# Editing an antibody Fv against ribonuclease P protein component 2

The target is ribonuclease P protein component 2 from a Candidatus Aenigmatarchaeota archaeon.

Target sequence: MKLKSMPSLRAKKRYVVFKLHTEDELSYANVRNAVYGSLEEWLGQKEMAVADVRLIQNLWNPKSHTGFIRCGHQHADAVSMGLALVHQIGDSKVAFQTVGVAGTIKSGKRKLEHARY

Starting heavy (VH) and light (VL) chains, each numbered sequentially: VH: EVKLVESGEGLVKPGGSLKLSCAASGFTFRYEDMSWVRQTPEKRLDWVAYIRYNGSQKYYADTVKGRFTISRDNARNTLYLQMSSLKSEDTAMYYCTRDQGPDEGHGFDVWGTGTTVTVSS VL: DIVMTQSQKFMSTSVGDRVSVTCKASQNINNNLAWYQQKSGQSPKVVIYSASNRFSGVPDRFTGSGSGTDFTLTISNVQSEDLAEYFCHQSYSYPRTFGGGTKLEIK

The predicted pose of the binder on its target:
Amino acid sequence: MKLKSMPSLRAKKRYVVFKLHTEDELSYANVRNAVYGSLEEWLGQKEMAVADVRLIQNLWNPKSHTGFIRCGHQHADAVSMGLALVHQIGDSKVAFQTVGVAGTIKSGKRKLEHARY
Amino acid sequence: EVKLVESGEGLVKPGGSLKLSCAASGFTFRYEDMSWVRQTPEKRLDWVAYIRYNGSQKYYADTVKGRFTISRDNARNTLYLQMSSLKSEDTAMYYCTRDQGPDEGHGFDVWGTGTTVTVSS
Amino acid sequence: DIVMTQSQKFMSTSVGDRVSVTCKASQNINNNLAWYQQKSGQSPKVVIYSASNRFSGVPDRFTGSGSGTDFTLTISNVQSEDLAEYFCHQSYSYPRTFGGGTKLEIK
């Protein structure tokens, strides 16, 4: 353990890179509410705080419905599972796909370029 | 339509107290991290305090630790800063900000209009 | 604490010029650097994030560069509406810290 407790800014992190499959247009606000709501339900408030989950607004692509969720490196699988439990946003049927898990935003963007589904 | 509006401006004597409020609208406040940032009369920007969207983490600048308390009421879409033991160097325009977190230098993407705190004899 | 240094407090320029504002961090912050623009009587606005990315709606004459400790905001073809104070800001660690500002003035 470091001499001083480092803020989550400096903790080891991962980016869960996702694609949201739907036939509808979805607003970022609705996607954000669904992501945070589902992850809070899946992880609970205590584990959600430890996971340090952050949906990155500037990395959301509204045309491709792709995005990045930052979390602590030990929680990437739990985050992916919580997203997979989301089947509906509003009246729209949806499915989350974890495209990959990356240590940097650059690496995550590369995973999106090479994604297959 | 994303908006942050601070209130609670005041003129107080050293040692006094003041509570600032920030009303948020146009976004889902309860899922957003928030900070207070202040600007001194000399135009220097100082980050003051941070609060996680669920209140689970709070951080303070060393200059305000033990004197200021950041808090939020997610049901009312409101951010607060309770200031006590005020000093003349706390004189500033106080901004409520939406804090996008540390990744890739995103910083504070929404700023309020500011509210003035003046601490003088 | 990470000290952010903007060595020039004032810079004079003319419309159409190219100007560069510099910022140095006291330690490596990778690309965790933002630039804010503040016009007189207004709140700061983010113009560059992650050292080199323009925020939505920012004209392409604004360019951010640098990484590690040395960062530059370049404004090409300066317009009258670009006359403002510019601050760098690190989001690498708490406390989040700002540079002292560089005020861009017309000659």
């Amino acid at each position: 353990m470091k001499l001083k407790s480092m803020p989550s800014l400096r903790a080891k992190k991962r980016y869960v890179v996702f694609k949201l499959h739907t036939e509808d247009e979805l607003s970022y606000a609705n996607v954000r509410n669904a992501v945070y709501g589902s992850l809070e339900e899946w992880l609970g408030q205590k584990e959600m705080a430890v996971a340090d989950v952050r949906l990155i607004q500037n990395l959301w692509n509204p045309k491709s419905h792709t995005g990045f969720i930052r979390c602590g490196h030990q929680h990437a699988d739990a985050v992916s599972m919580g997203l997979a439990l989301v089947h509906q946003i509003g009246d729209s049927k949806v499915a989350f796909q974890t495209v990959g898990v990356a240590g940097t935003i650059k690496s995550g963007k590369r995973k999106l370029e090479h994604a297959r589904y | 339509e994303v908006k942050l509006v601070e209130s609670g401006e005041g003129l107080v004597k050293p040692g006094g107290s003041l509570k600032l409020s920030c009303a948020a609208s146009g976004f889902t406040f309860r899922y957003e991290d928030m900070s207070w940032v202040r600007q001194t009369p000399e135009k220097r920007l100082d980050w003051v305090a941070y609060i996680r969207y669920n209140g689970s983490q709070k951080y303070y600048a060393d200059t305000v630790k033990g004197r200021f308390t950041i808090s939020r009421d997610n049901a009312r879409n409101t951010l607060y800063l309770q200031m006590s033991s005020l000093k003349s160097e706390d004189t500033a325009m106080y901004y409520c900000t939406r804090d996008q977190g540390p990744d890739e230098g995103h910083g504070f993407d929404v700023w309020g209009t500011g509210t003035t705190v003046t601490v003088s004899s | 604490d990470i000290v952010m240094t903007q060595s020039q407090k004032f810079m004079s320029t003319s419309v159409g010029d190219r100007v560069s504002v510099t910022c140095k961090a006291s330690q490596n912050i990778n690309n965790n650097l933002a630039w804010y623009q503040q016009k007189s009587g207004q709140s700061p606005k983010v113009v560059i994030y992650s050292a080199s990315n323009r925020f939505s709606g920012v004209p392409d004459r604004f360019t951010g560069s640098g990484s590690g400790t040395d960062f530059t905001l370049t404004i090409s073809n300066v317009q009258s509406e670009d006359l403002a104070e510019y601050f760098c800001h690190q989001s690498y660690s708490y406390p989040r810290t700002f540079g002292g500002g560089t005020k861009l003035e017309i000659k």

All structures and binding outcomes here are computed predictions, not laboratory measurements.

## Trial 1: heavy Y53E

The template, meaning the best design so far, is initially the starting Fv. Its heavy Tyr53, in CDR-H2, rests against the target's helical residues Tyr36 and Met48. Does Y53E make the binder less effective at binding?

Yes, far less effective by prediction, and the template stands. No reliable pose emerges. Glutamate probably suits this spot poorly because it puts a charge where a ring meets largely nonpolar side chains.

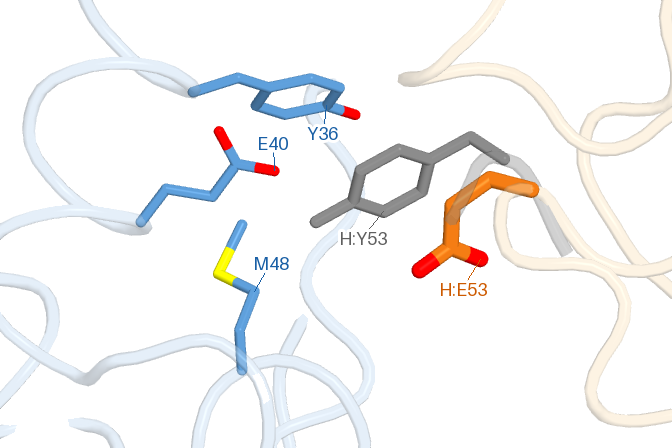
Heavy Y53E beside target Tyr36, Glu40 and Met48, with the old side chain gray, the new one orange and target residues blue. Each close-up shows one of several predicted models, with close polar atoms joined by dashes; the text follows the consensus of the predictions, so the two can differ.

## Trial 2: heavy Y31N

Heavy Tyr31, in CDR-H1, lies along a target helix, touching Asn33 and Tyr36 and making a backbone hydrogen bond to Arg32. Does the Y31N variant hold the target more tightly?

Seemingly not; its predicted grip loosens greatly, and the edit is dropped. The complex cannot be modelled with confidence. Asparagine is likely too small and polar to replace the ring's broad contact.

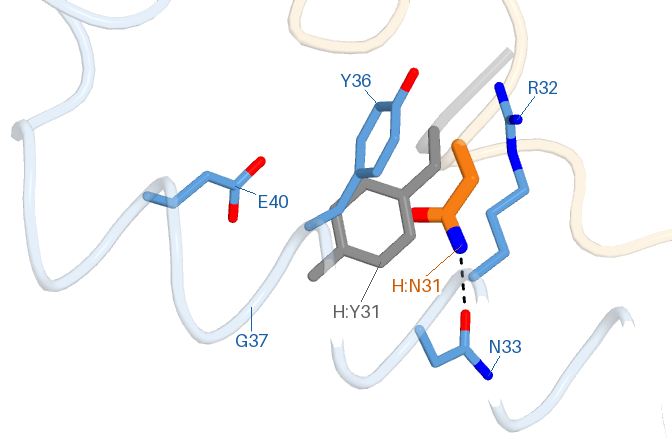
Heavy Y31N with target Arg32, Asn33, Tyr36, Gly37 and Glu40.

## Trial 3: light Y49L and R96K

Light Tyr49, a framework residue, leans on target Asn58, while light Arg96 in CDR-L3 has no steady target contact. After Y49L and R96K, does the binder bind more or less avidly?

Less avidly, the prediction suggests, so neither edit stays. The pose shifts, Leu49 only grazes Asn58, and Lys96 makes no lasting contact. Losing the ring may be the cost, though an indirect effect of R96K cannot be excluded.

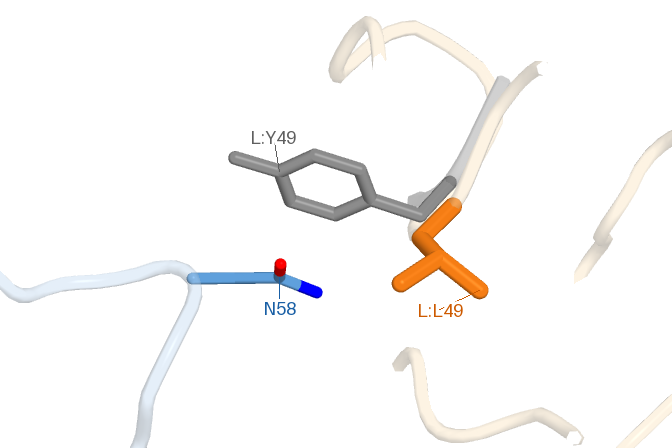
Light Y49L near target Asn58, with the old binder superimposed on the new pose.

## Trial 4: heavy Y31N and Y59I

Heavy Tyr31 covers target Asn33 and Tyr36, and heavy Tyr59 in CDR-H2 touches target Pro7. Do Y31N and Y59I together make the binder less effective?

Yes, predicted binding is far weaker, and the template is unchanged. Again there is no dependable pose. Y31N does this alone, so the trial says little about Ile59 except that it offers no rescue.

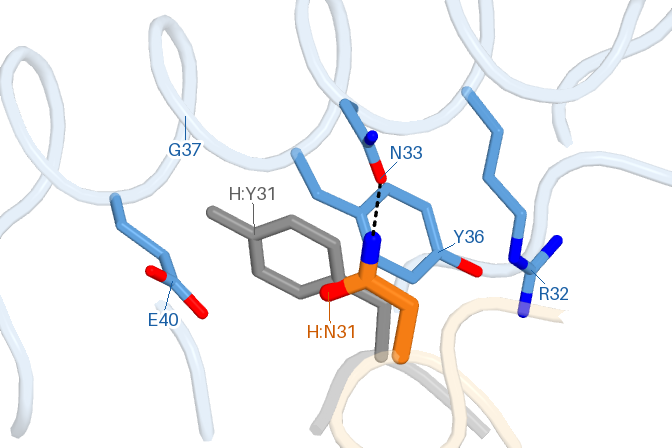
Heavy Y31N among target Arg32, Asn33, Tyr36, Gly37 and Glu40.

## Trial 5: heavy D33N and Y53V

Heavy Asp33, in CDR-H1, forms a salt bridge with Arg54 in a target loop, and heavy Tyr53 meets target Tyr36 and Met48. Does the variant with D33N and Y53V hold on more tightly?

Seemingly not; its computed grip is much looser, and both edits are discarded. Neutral heavy Asn33 hardly reaches Arg54, and Val53 touches target Ala49 instead. In the shifted pose, heavy Tyr31 gains target Glu40 but loses its backbone bond to Arg32, and both it and heavy Thr28 stop packing against target Asn33. Heavy Arg98 also nears the like-charged target Arg32. The missing charge and the missing ring could each contribute.

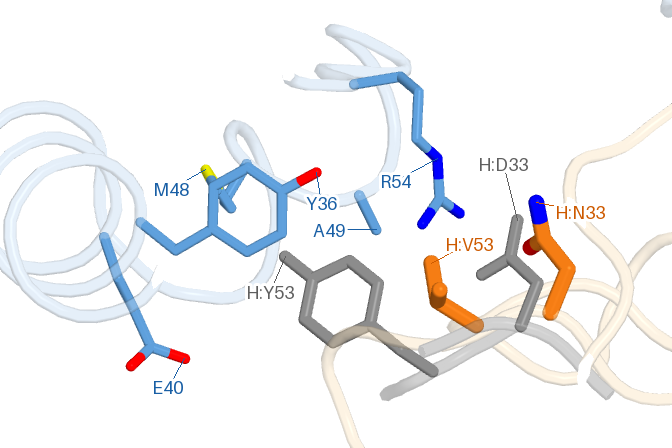
Heavy Y53V and D33N with target Tyr36, Glu40, Met48, Ala49 and Arg54.

## Trial 6: heavy Y31W and Q100S

Heavy Tyr31 sits on target Asn33 and Tyr36, while heavy Gln100 in CDR-H3 just brushes target Gln57. After Y31W and Q100S, is binding more or less avid?

More avid, as modelled, and this variant becomes the template. Trp31 keeps tyrosine's contacts and extends along the helix to target Gly37 and Glu40; Ser100 has no steady partner. The pose shifts, with heavy Gln57 gaining a hydrogen bond to target Arg54 and heavy Glu104 leaving target Ile105. The larger ring plausibly helps by covering more helix, but the two edits are not separated.

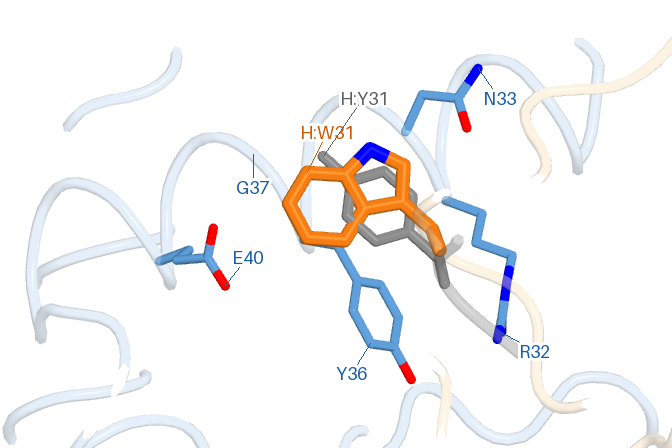
Heavy Y31W against target Arg32, Asn33, Tyr36, Gly37 and Glu40.

## Trial 7: heavy W31Y and R52K

Heavy Trp31 spans the target helix from Arg32 to Glu40. Heavy Arg52, in CDR-H2, engages a target loop: it forms a salt bridge with Asp52, hydrogen-bonds to the Val53 backbone and lies against Arg54 despite their like charges. Do W31Y and R52K leave the binder less effective?

Yes, far less in the prediction, so Trp31 and Arg52 remain. Tyr31 hydrogen-bonds to Glu40 but loses Gly37. Lys52 keeps the salt bridge and the nearby like charge, without the backbone bond or the packing. As the pose moves, heavy Thr28 loses its packing on target Asn33, and heavy Gln57 its bond to Arg54. Arginine's flat, bond-rich tip may matter beyond its charge, although the smaller ring could share the blame.

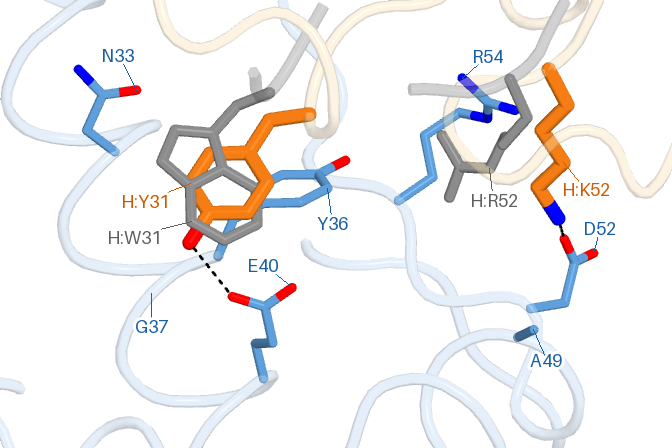
Heavy W31Y and R52K with target Asn33, Tyr36, Gly37, Glu40, Ala49, Asp52 and Arg54.

## Trial 8: heavy G105L

Heavy Gly105, in CDR-H3, only skims target Asn58. Does the G105L variant hold the target more tightly?

Seemingly not; its predicted hold weakens sharply, and glycine stays. Leucine also just skims Asn58, so the contacts do not explain the loss. The loop may need a backbone shape that glycine adopts more easily.

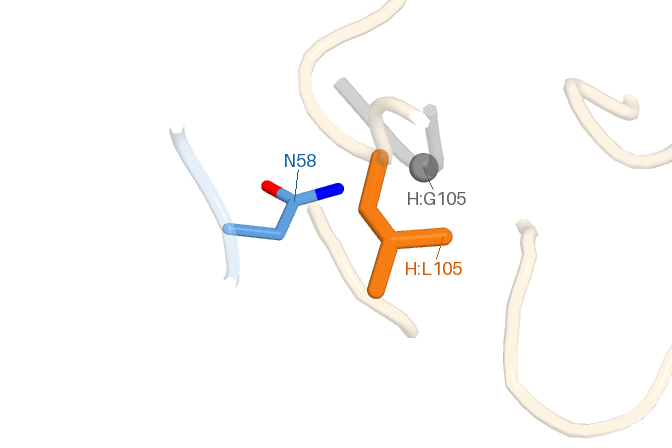
Heavy G105L beside target Asn58.

## Trial 9: heavy E32Y and E104D

Heavy Glu32, in CDR-H1, lies against target Arg32 in a salt bridge. Heavy Glu104, in CDR-H3, touches target Ile56 and hydrogen-bonds to the backbone of target Gln57. After E32Y and E104D, does the binder bind more or less avidly?

More avidly, by computation, and both edits enter the template. Tyr32 still rests on Arg32, without the salt bridge. Asp104 bonds to the backbones of both target Gln57 and Asn58 and nestles against the latter, while heavy Asp103 loses its salt bridge to target Arg70. The shorter acid may fit this backbone better, though Tyr32 could also account for the gain.

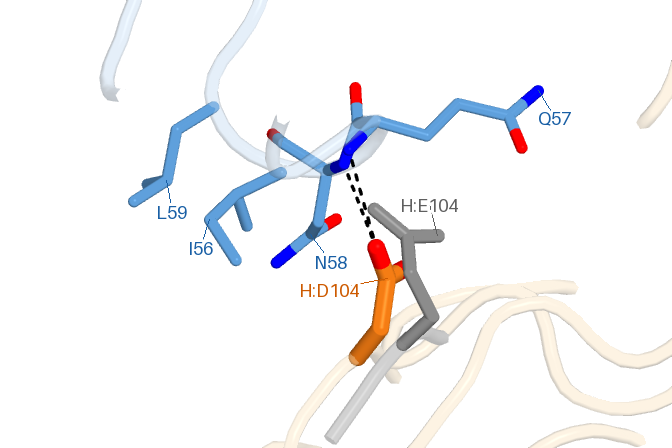
Heavy E104D with target Ile56, Gln57, Asn58 and Leu59.

## Trial 10: light Q27Y and Y92F

Light Gln27, in CDR-L1, scarcely meets target Lys2. Light Tyr92, in CDR-L3, initially touches target Arg10 but has no steady contact in this template. Do Q27Y and Y92F make the binder less effective?

No; it is predicted to be about equally effective, and the template stands. Neither new ring settles on the target, probably because both sit outside the working interface.

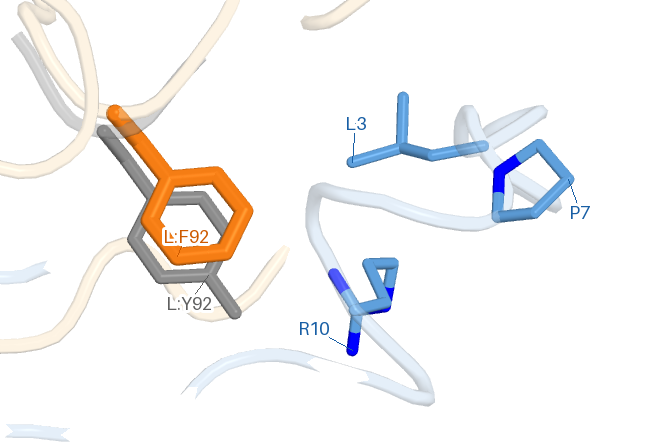
Light Y92F with target Leu3, Pro7 and Arg10.

## Trial 11: light Y92F

This edit alone removes the hydroxyl from light Tyr92, which has no stable target partner. Does the Y92F variant hold on more tightly?

Seemingly not; its modelled grip stays similar, and the edit is not kept. Phe92 is equally unengaged, suggesting that the hydroxyl is dispensable here.

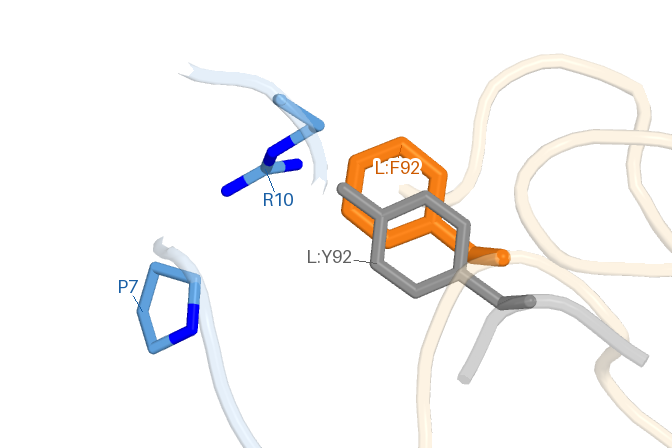
Light Y92F with target Pro7 and Arg10.

## Trial 12: heavy D104Y and light Y94N

Heavy Asp104 bonds to the backbone of target Gln57 and Asn58, while light Tyr94 in CDR-L3 makes no consistent contact. After D104Y and Y94N, is binding more or less avid?

Less avid, according to the prediction, so the template holds. Tyr104 gives up those bonds, hydrogen-bonding instead to target Tyr15 and touching it along with Ile56, Arg70 and Ile105. Light Asn94 remains unengaged. In the shifted pose, heavy Asp103 regains target Arg70 and light Tyr49 regains target Asn58, but heavy Gln57 and Pro102 lose their hold on target Arg54. The new contacts may not repay the lost ones, though Y94N clouds the attribution.

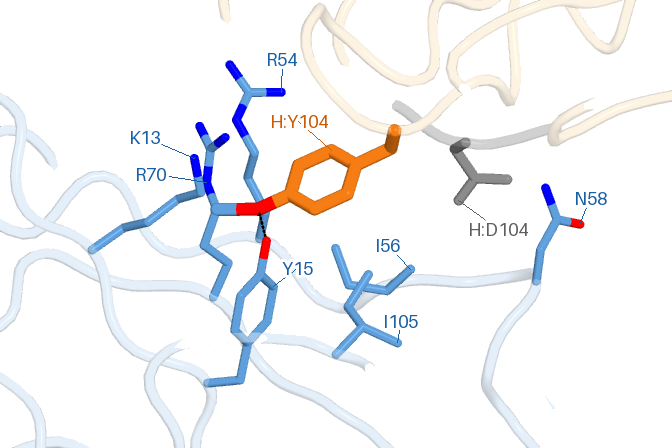
Heavy D104Y with target Lys13, Tyr15, Arg54, Ile56, Asn58, Arg70 and Ile105.

## Trial 13: heavy H106F

Heavy His106, in CDR-H3, lies against target Gln57 and Asn58. Does H106F render the binder less effective?

No, more effective as computed, and the variant becomes the template. Phe106 touches the same residues, so no new partner explains the gain. Its larger, less polar ring may fit more snugly and shed water more easily.

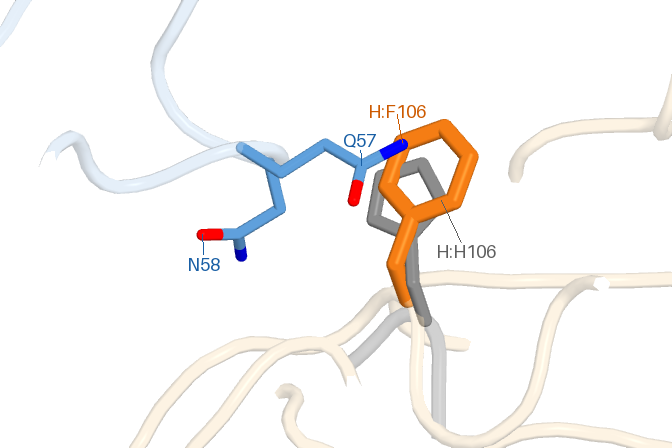
Heavy H106F against target Gln57 and Asn58.

## Trial 14: heavy D104Y

Heavy Asp104 now nestles against target Ile56, Gln57 and Asn58, bonding to the backbone of the latter two. Does a variant with D104Y alone hold the target more tightly?

Seemingly not; its predicted grip loosens, and aspartate stays. Tyr104 moves to target Leu59 and Ile105, while heavy Asp103 again pairs with target Arg70 and light Tyr49 meets target Asn58. With the edit isolated, the likely lesson is that the backbone bonds outweigh these replacements.

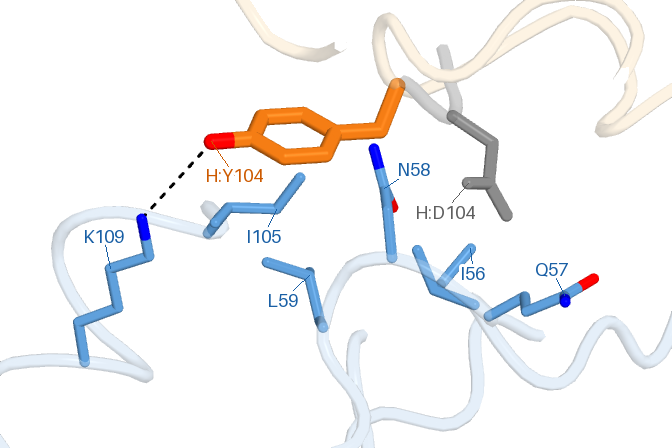
Heavy D104Y with target Ile56, Gln57, Asn58, Leu59, Ile105 and Lys109.

## The resulting design

The best design comes from trial 13 and carries heavy Y31W, E32Y, Q100S, E104D and H106F. It is predicted to bind far better than the starting Fv, with a confidently modelled interface.

Final sequences: VH: EVKLVESGEGLVKPGGSLKLSCAASGFTFRWYDMSWVRQTPEKRLDWVAYIRYNGSQKYYADTVKGRFTISRDNARNTLYLQMSSLKSEDTAMYYCTRDSGPDDGFGFDVWGTGTTVTVSS VL: DIVMTQSQKFMSTSVGDRVSVTCKASQNINNNLAWYQQKSGQSPKVVIYSASNRFSGVPDRFTGSGSGTDFTLTISNVQSEDLAEYFCHQSYSYPRTFGGGTKLEIK

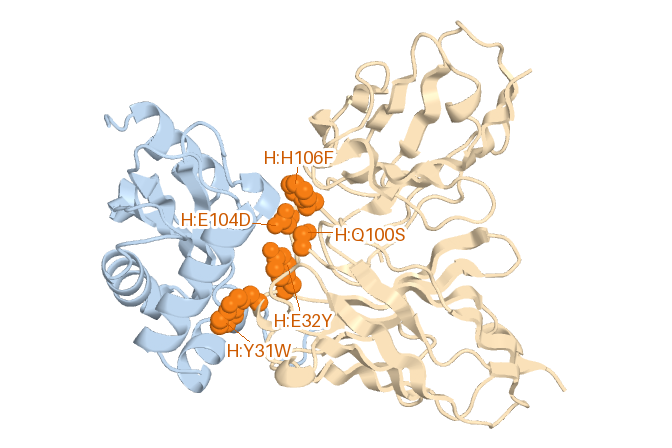
The whole final complex, with the target pale blue, the binder pale orange and side chains that differ from the start as orange spheres.

## What this target wants from a binder

Along the target's helical surface from Arg32 to Glu40, and on to Met48, the predictions favor large aromatics: heavy Trp31 and Tyr53, with Tyr32 against target Arg32. Heavy Thr28 and Arg30 add polar links to target Asn33 and Glu40, though neither is tested by an edit.

At the target loop from Asp52 to Arg54, they favor complementary charges and hydrogen bonds. Heavy Arg52 and Asp33 supply the salt bridges, supported by heavy Tyr50 and Gln57, although both charged residues are varied only in paired edits.

Around target Ile56 to Asn58, they favor a short acid at heavy 104 to bond with the backbone, glycine at heavy 105 and a nonpolar ring at heavy 106.

The predictions argue against replacing the rings at heavy 31 and 53 with small or charged residues, and against bulk at heavy 104 or 105. They show little return from the edits tried at light 27 and 92. Nor do they favor every salt bridge: the best design does without the starting ones to target Arg32 and Arg70.